User: The target is a DUF3090 domain-containing protein from Micrococcaceae.

Target sequence: MPTRIHEFSWPDRVVVGVIGLPGDRTFYLQVRTGKEIVSVVLEKQQAAQLAENIDDILDQLLTVDGNPFSIPTGTPIELVDNDPLEDDQEQFRTGAMSLGWDPSTSQIVIEAHPIPDEDPDAAPAQETEMLRVRMPVGTARAFAKRTREIVDAGRPMCTLCGYPMDADGHTCTIPEN

Starting binder: QKLKDGEPWIPEFIEFKGESIEAYIYRKNGKLVAEYDKPFPEYLLPYRDIFERIIREIIEKNQ

Predicted starting complex, target first:
């Protein structure tokens, strides 16, 4: 077991955000309850995968007759958090992640673990910390939507057509109108 | 434990009152497969079909 679990069972805020200049942005998962705040670094692909997997879980749960888990079919817009990241120092950079579902509380559970320190001379190190965040399924929908928006916005936009560009550019298609 | 080389891995689990079952997705003979860390306990059986569908969807998307 890790030495410390940063656990947020009913957080006031769960958000993915980005800091940095164009072409050098860092993504964070930030969680807060009251004055307690934790921020962990995500790679762009980790953030994208997290959002996609959350919606996949919720979509499958929604297919159960009668929607017994009260899964929103769309995003509850009032739950989308568009505020900037709060000032905080990163707790760790994220390695492995896990997604869970707790039917007894109707919550999605995110677990994030630090990238392991590799020292070939050391015995296998005990994990020092991890982050566990729970959020109700409606909040999870809103979180996933905003996370996808943040990840998509990290790509530069073509100044001619307005479509996202890869780092290598794109084939520009300019609309007739 | 890993969906693809070099990509983040997110195992899926179902939790009830502090107990859980986890699915590990990994490549075996070029195909993604899932293994559970234990047989489904009785209190999680009502959710087994849904959880297995979630895991199958992940495998199908990432083949």
């Amino acid at each position: 077991m890790p030495t410390r679990i940063h656990e947020f069972s009913w957080p006031d805020r769960v958000v993915v955000g980005v800091i940095g200049l164009p072409g050098d942005r860092t993504f964070y998962l930030q969680v807060r309850t009251g004055k307690e705040i934790v921020s962990v670094v995500l790679e762009k692909q980790q953030a994208a995968q997290l959002a996609e997997n959350i919606d996949d879980i919720l979509d499958q749960l929604l297919t159960v007759d009668g929607n017994p888990f009260s899964i929103p079919t769309g995003t509850p817009i009032e739950l989308v958090d568009n505020d900037p990241l709060e000032d905080d120092q990163e707790q760790f950079r994220t390695g492995a992640m896990s997604l869970g579902w707790d039917p007894s509380t109707s919550q999605i559970v995110i677990e994030a673990h630090p990238i392991p320190d590799e020292d070939p001379d050391a015995a296998p190190a005990q994990e020092t910390e991890m982050l566990r965040v729970r959020m109700p399924v409606g909040t999870a929908r809103a979180f996933a939507k905003r996370t996808r928006e943040i990840v998509d916005a990290g790509r530069p936009m073509c100044t001619l057509c307005g479509y996202p560009m890869d780092a290598d550019g794109h084939t520009c298609t300019i609309p007739e109108n | 434990q890993k969906l693809k080389d070099g990509e983040p891995w997110i195992p899926e689990f179902i939790e009830f009152k502090g107990e859980s079952i986890e699915a590990y997705i990994y490549r075996k003979n070029g195909k993604l497969v899932a293994e559970y860390d234990k047989p489904f306990p009785e209190y999680l059986l009502p959710y087994r079909d849904i959880f297995e569908r979630i895991i199958r969807e992940i495998i199908e998307k990432n083949q």

All structures and rankings here are computed predictions, not measurements.

The first variant puts arginine in place of the binder's Pro11, glutamate in place of Arg53 and methionine in place of Ile54. These touch target Ser98/Leu99, Thr63 and Ile57/Gln60, respectively. What happens?

Model: It ranks lower, with no reliable binding arrangement to explain why. The starting binder remains the template, the best design so far.

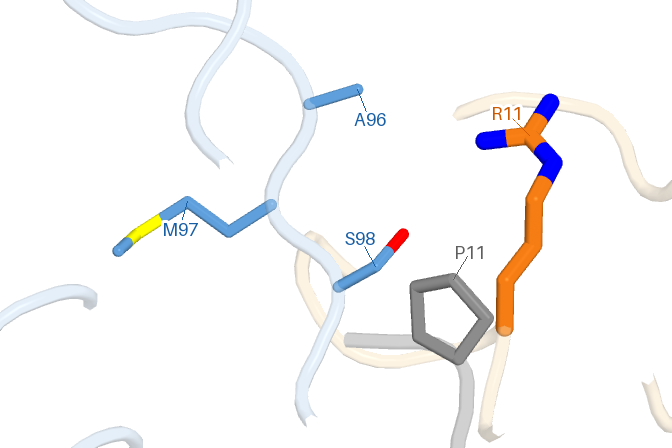
Arginine in place of Pro11 near target Met97 and Ser98, with old side chains gray, new ones orange and target residues blue. Here and below, any dashes link polar atoms that lie close in one sampled model; a bond that most other predictions lack is treated as absent in the text.

User: What about glutamine in place of Glu12, threonine in place of Ile14 and aspartate in place of Glu57? Ile14 packs against target Trp101 and Pro103; both glutamates only graze the target.

Model: Predicted affinity is far lower, and placement is uncertain. Polar threonine may suit those nonpolar rings poorly.

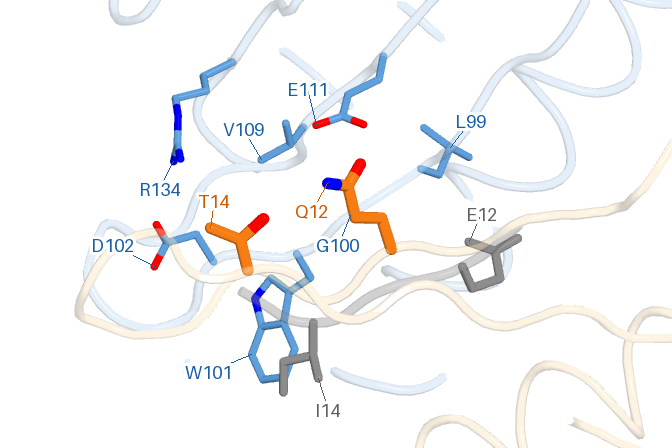
Thr14 and Gln12 overlaid on the template's pose, near target Leu99 and Trp101.

User: Try lysine in place of Glu7, glutamine in place of Glu12 and arginine in place of Phe13. Glu7 has no lasting contact, while strand residue Phe13 covers target Ser98, Leu99, Gly100, Val109 and Glu111.

Model: This underperforms badly in silico, without a dependable pose. Charge may be unwelcome where the flat ring lay.

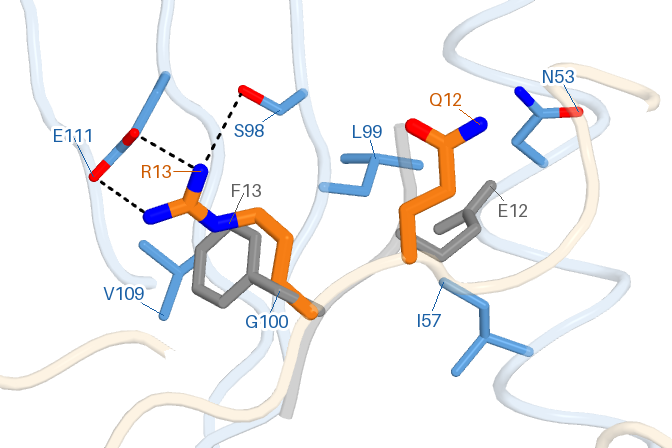
Arg13 and Gln12 near target Leu99, Gly100 and Val109.

User: And alanine in place of that Phe13, with glutamine in place of Glu57, which brushes target Gln60?

Model: It ranks far lower, again with uncertain docking. A methyl group probably leaves the ring's patch uncovered.

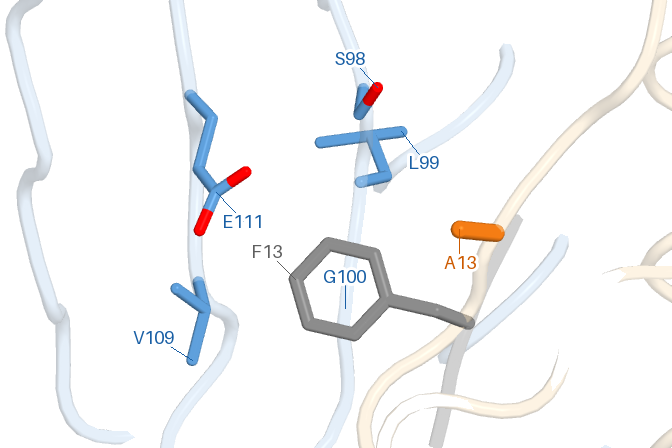
Alanine in place of Phe13 near target Gly100 and Val109.

User: Next come glutamate in place of Phe16, which touches target Ser104, glutamate in place of Arg53 and lysine in place of Ile54, both on the binder's helix.

Model: These are expected to hurt greatly. No trustworthy pose emerges, though charging Ile54's position could spoil its packing against target Ile57.

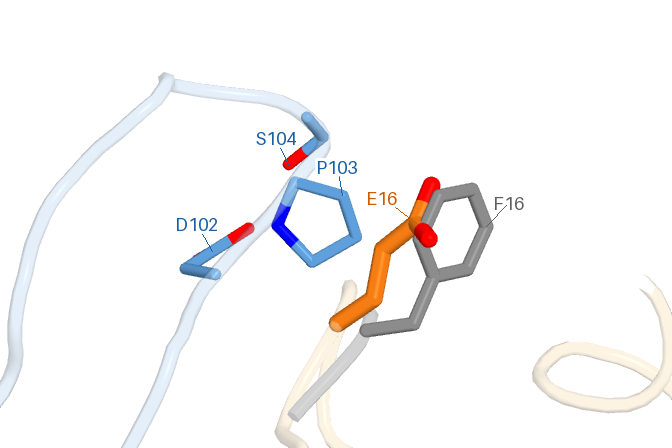
Glutamate in place of Phe16 near target Pro103 and Ser104.

User: Consider valine in place of Pro8, lysine in place of Phe13 and threonine in place of Glu15. Pro8 touches target Gln45; Glu15 forms a salt bridge with target Arg134 but sits near negative Asp102.

Model: The variant ranks far lower and cannot be placed reliably. Losing Phe13's ring is again a plausible cause.

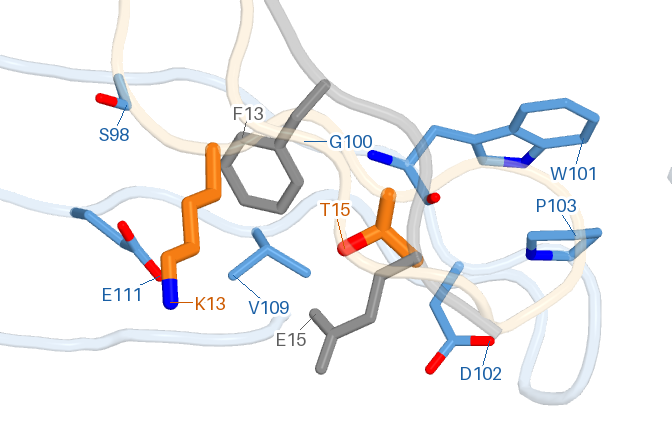
Lys13 and Thr15 overlaid on the template's pose, near target Gly100 and Asp102.

User: What about isoleucine in place of both Glu12 and Glu15? Glu12 skims target Asn53, Ile57 and Leu99, and Glu15's backbone hydrogen-bonds to target Trp101.

Model: Predicted affinity is far higher, making this the template. Ile12 packs against target Ile57 and Leu99. Ile15 keeps the backbone bond and rests on Asp102, while binder Ile58 gains target Asp56. Added nonpolar packing and relieved repulsion probably outweigh the lost salt bridge, and isoleucine suits strands. Neither mutation is tested alone.

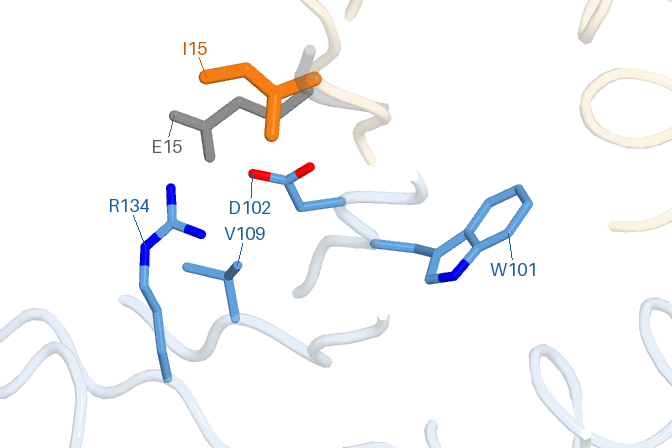
Isoleucine in place of Glu15 near target Trp101, Asp102 and Arg134.

User: Now take leucine in place of Trp9, glutamate in place of Phe16 and arginine in place of Ser20. Trp9 grazes target Gln49, Phe16 touches Pro103 and Ser104, and Ser20, on the second strand, has no steady partner.

Model: This outperforms in silico and becomes the template. Leu9 and Glu16 keep their predecessors' contacts. Arg20 forms a salt bridge with target Glu111, despite nearby Arg132, and binder Glu22 gains a hydrogen bond to target Ser98. These polar links may explain the gain. Glu16, earlier part of a lower-ranked variant, is tolerable here.

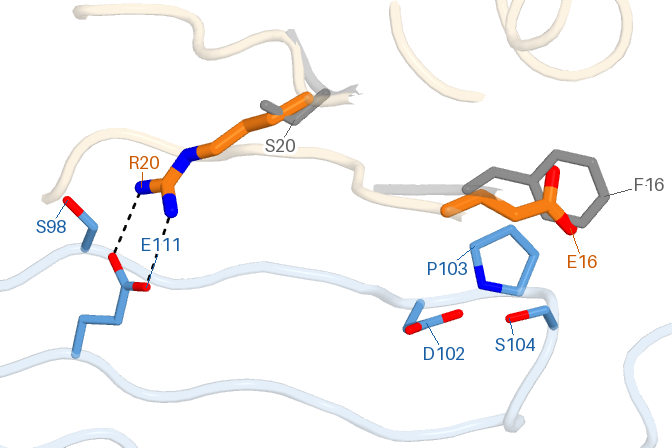
Glu16 and Arg20 near target Pro103, Ser104 and Glu111.

User: How about valine in place of Ile10, tyrosine in place of Phe13 and isoleucine in place of Tyr47? Loop residue Ile10 nestles among target Gln49, Leu50 and Met97 through Leu99; Tyr47 meets Phe69, Trp101 and Pro103.

Model: It ranks lower, and the binder shifts. Tyr13 adds a hydrogen bond to target Glu111, but Val10 keeps only a backbone bond to Ser98, and Ile47 moves to Gln60 and Leu61. The smaller side chains probably sacrifice too much packing.

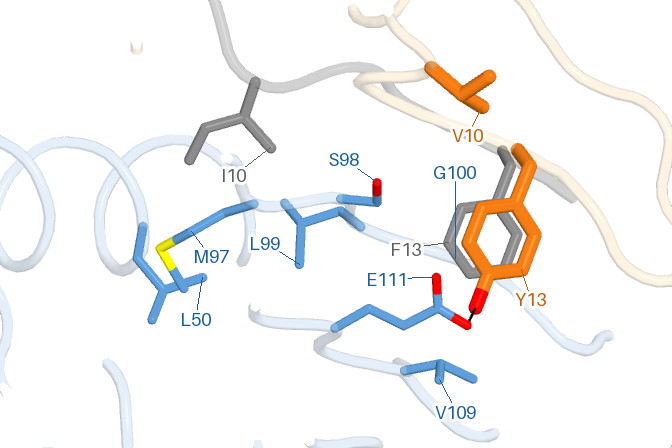
Tyr13 and Val10 near target Leu50, Ser98 and Glu111.

User: Suppose tyrosine in place of Phe13 comes with phenylalanine in place of Ile54 and Ile58? Ile54 touches target Ile57, Gln60 and Leu61, and Ile58 touches Asp56.

Model: That is predicted to impair binding severely. Both phenylalanines meet target Asn53, while Tyr13 hardly reaches the target. Since Tyr13 packed well previously, the bulky helix rings may be prying the strand away.

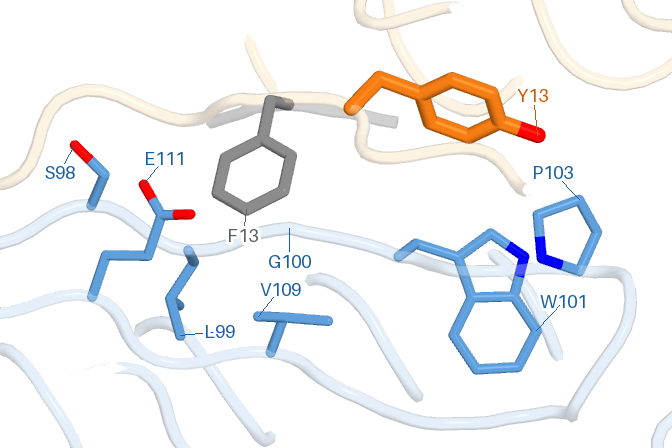
Tyrosine in place of Phe13 near target Leu99 and Trp101.

User: And valine in place of Ile12, which contacts target Ile57 and Leu99, with proline in place of Glu22, Ser98's partner?

Model: It ranks far lower, with no credible pose. Valine has less reach, and proline can disrupt a strand; either could matter.

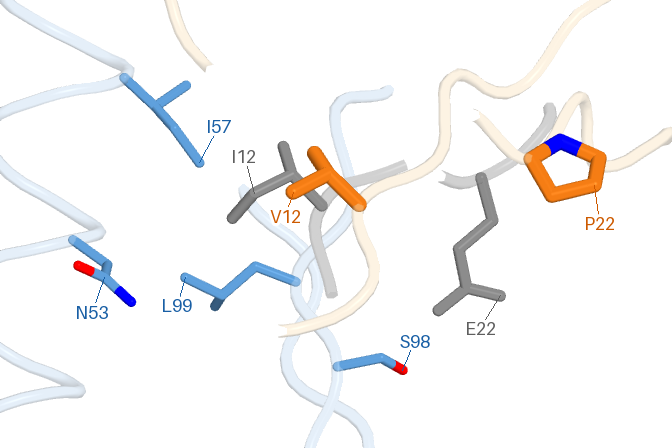
Val12 and Pro22 near target Ile57, Ser98 and Leu99.

User: Try serine in place of Glu16, lysine in place of Arg53 and arginine in place of Ile54. Arg53 now hydrogen-bonds to target Gln60 and Thr63, beside Ile54's patch.

Model: Predicted affinity falls steeply, and the binder relocates. Ser16 bonds to target Gly95's backbone, Lys53 loses contact and Arg54 pairs with Glu111. That salt bridge apparently cannot replace the lost nonpolar packing.

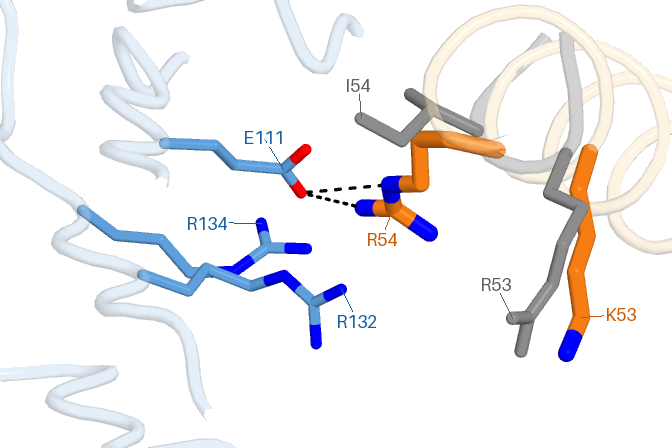
Arg54 and Lys53 near target Glu111, Arg132 and Arg134, with the old binder overlaid on the new pose.

User: What of phenylalanine in place of Ile12, beside target Leu99, and serine in place of Arg20, Glu111's partner?

Model: The pair underperforms heavily in silico. Phe12 additionally reaches target Gly100 and Trp101, but the salt bridge and binder Glu22's hydrogen bond vanish. Those losses, or crowding by the ring, may be responsible.

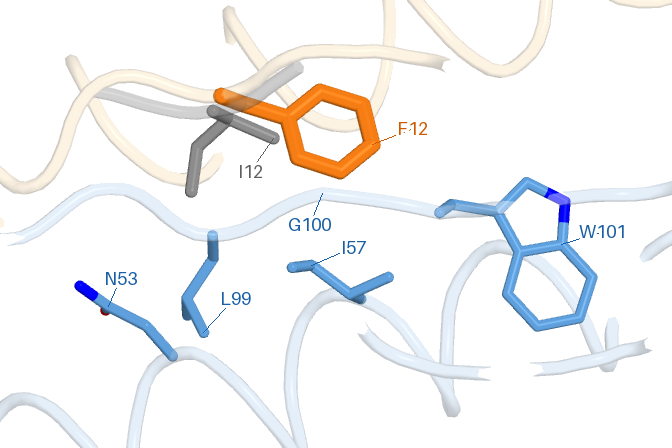
Phenylalanine in place of Ile12 near target Ile57, Leu99 and Trp101.

User: Then threonine in place of Ile12 and aspartate in place of Glu22, on either side of target Ser98 and Leu99?

Model: They are expected to hurt substantially. Thr12 only grazes target Leu99, and Asp22 has no stable partner. Both are probably too short, and threonine is less hydrophobic.

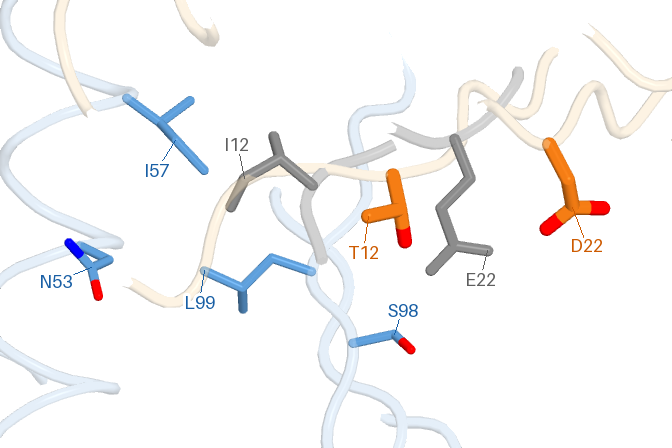
Thr12 and Asp22 near target Ile57, Ser98 and Leu99.

User: Consider valine in place of Ile14, tyrosine in place of Glu22 and threonine in place of Ile58. The originals contact target Trp101/Pro103, Ser98 and Asp56, respectively.

Model: This ranks lower. Val14 retains both partners and Tyr22 hydrogen-bonds to target Glu111, but Thr58 disengages and binder Ile12 loses target Leu99. Reduced packing may be the cost.

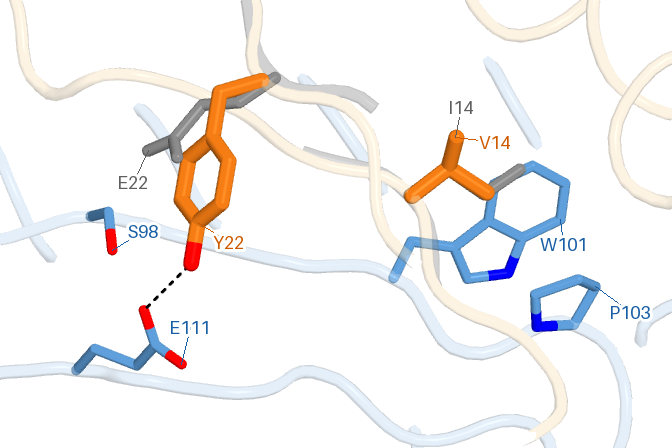
Val14 and Tyr22 near target Ser98, Trp101 and Glu111.

User: What about tyrosine in place of Ile14, serine in place of Glu22 and histidine in place of Arg53, which bonds to target Gln60 and Thr63?

Model: Predicted affinity is much lower. Tyr14 keeps target Trp101 and Pro103, His53 retains only Gln60, and Ser22 touches nothing consistently. Binder Tyr47 loses target Trp101, suggesting crowding on top of the missing hydrogen bonds.

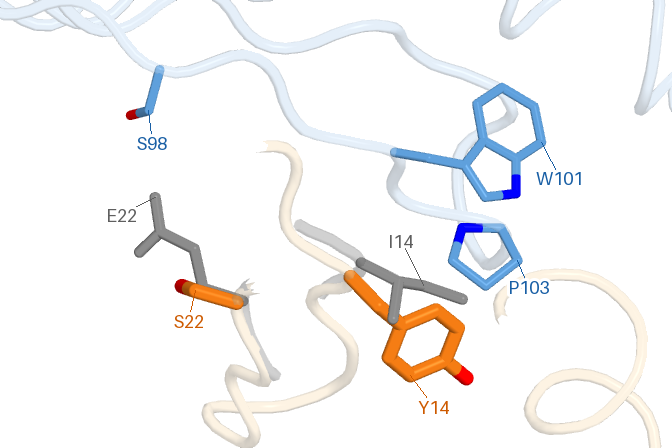
Tyr14 and Ser22 near target Ser98, Trp101 and Pro103.

User: And histidine in place of Leu9, serine in place of Ile10 and leucine in place of Arg53? Leu9 skims target Gln49, whereas Ile10 packs extensively around Leu50 and Met97.

Model: It ranks far lower. His9 loses contact, Ser10 bonds only to target Met97's backbone, and Leu53 merely brushes Gln60. Losing both a hydrophobic anchor and arginine's hydrogen bonds is the likely explanation.

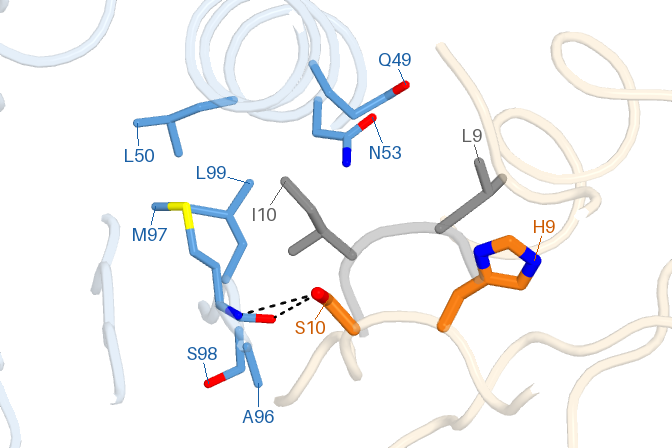
Ser10 and His9 near target Gln49, Leu50 and Met97.

User: Which design is best overall, and what does this target want?

Model: The template carrying Leu9, Ile12, Ile15, Glu16 and Arg20 ranks far above the start, with a confidently predicted interface.

Final sequence: QKLKDGEPLIPIFIIEKGERIEAYIYRKNGKLVAEYDKPFPEYLLPYRDIFERIIREIIEKNQ

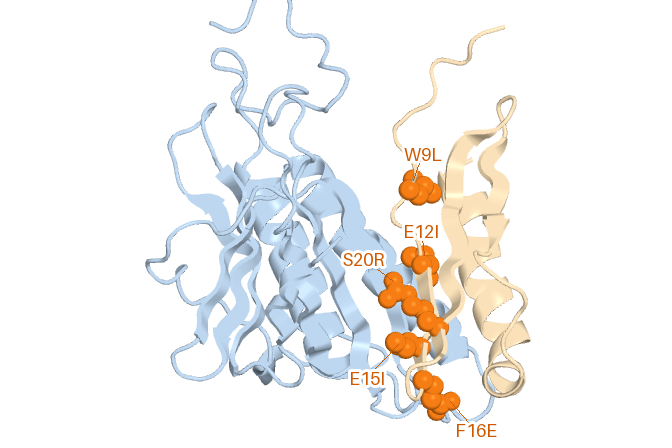
The whole final complex, with the target pale blue, the binder pale orange and changed side chains as orange spheres.

The predictions favor a binder strand whose backbone, at positions 11, 13 and 15, pairs with target Leu99 and Trp101. They favor phenylalanine at 13 over target Gly100 and Val109, and isoleucines at 10, 12, 14 and 15. On the binder's helix, Tyr47 covers target Phe69 and Trp101, while Ile54 and Ile58 meet the helix around target Asp56 to Leu61.

Long polar side chains complete the modelled interface: binder Arg20 to target Glu111, Glu22 to Ser98, Arg53 to Gln60 and Thr63, and Lys61 to Glu52 and Asp56.

The predictions disfavor charge at binder positions 13 and 54, smaller side chains at 10, 12 and 13, rings at 54 and 58, and shortening the polar links. Because mutations always come in groups, each single-position preference remains an inference.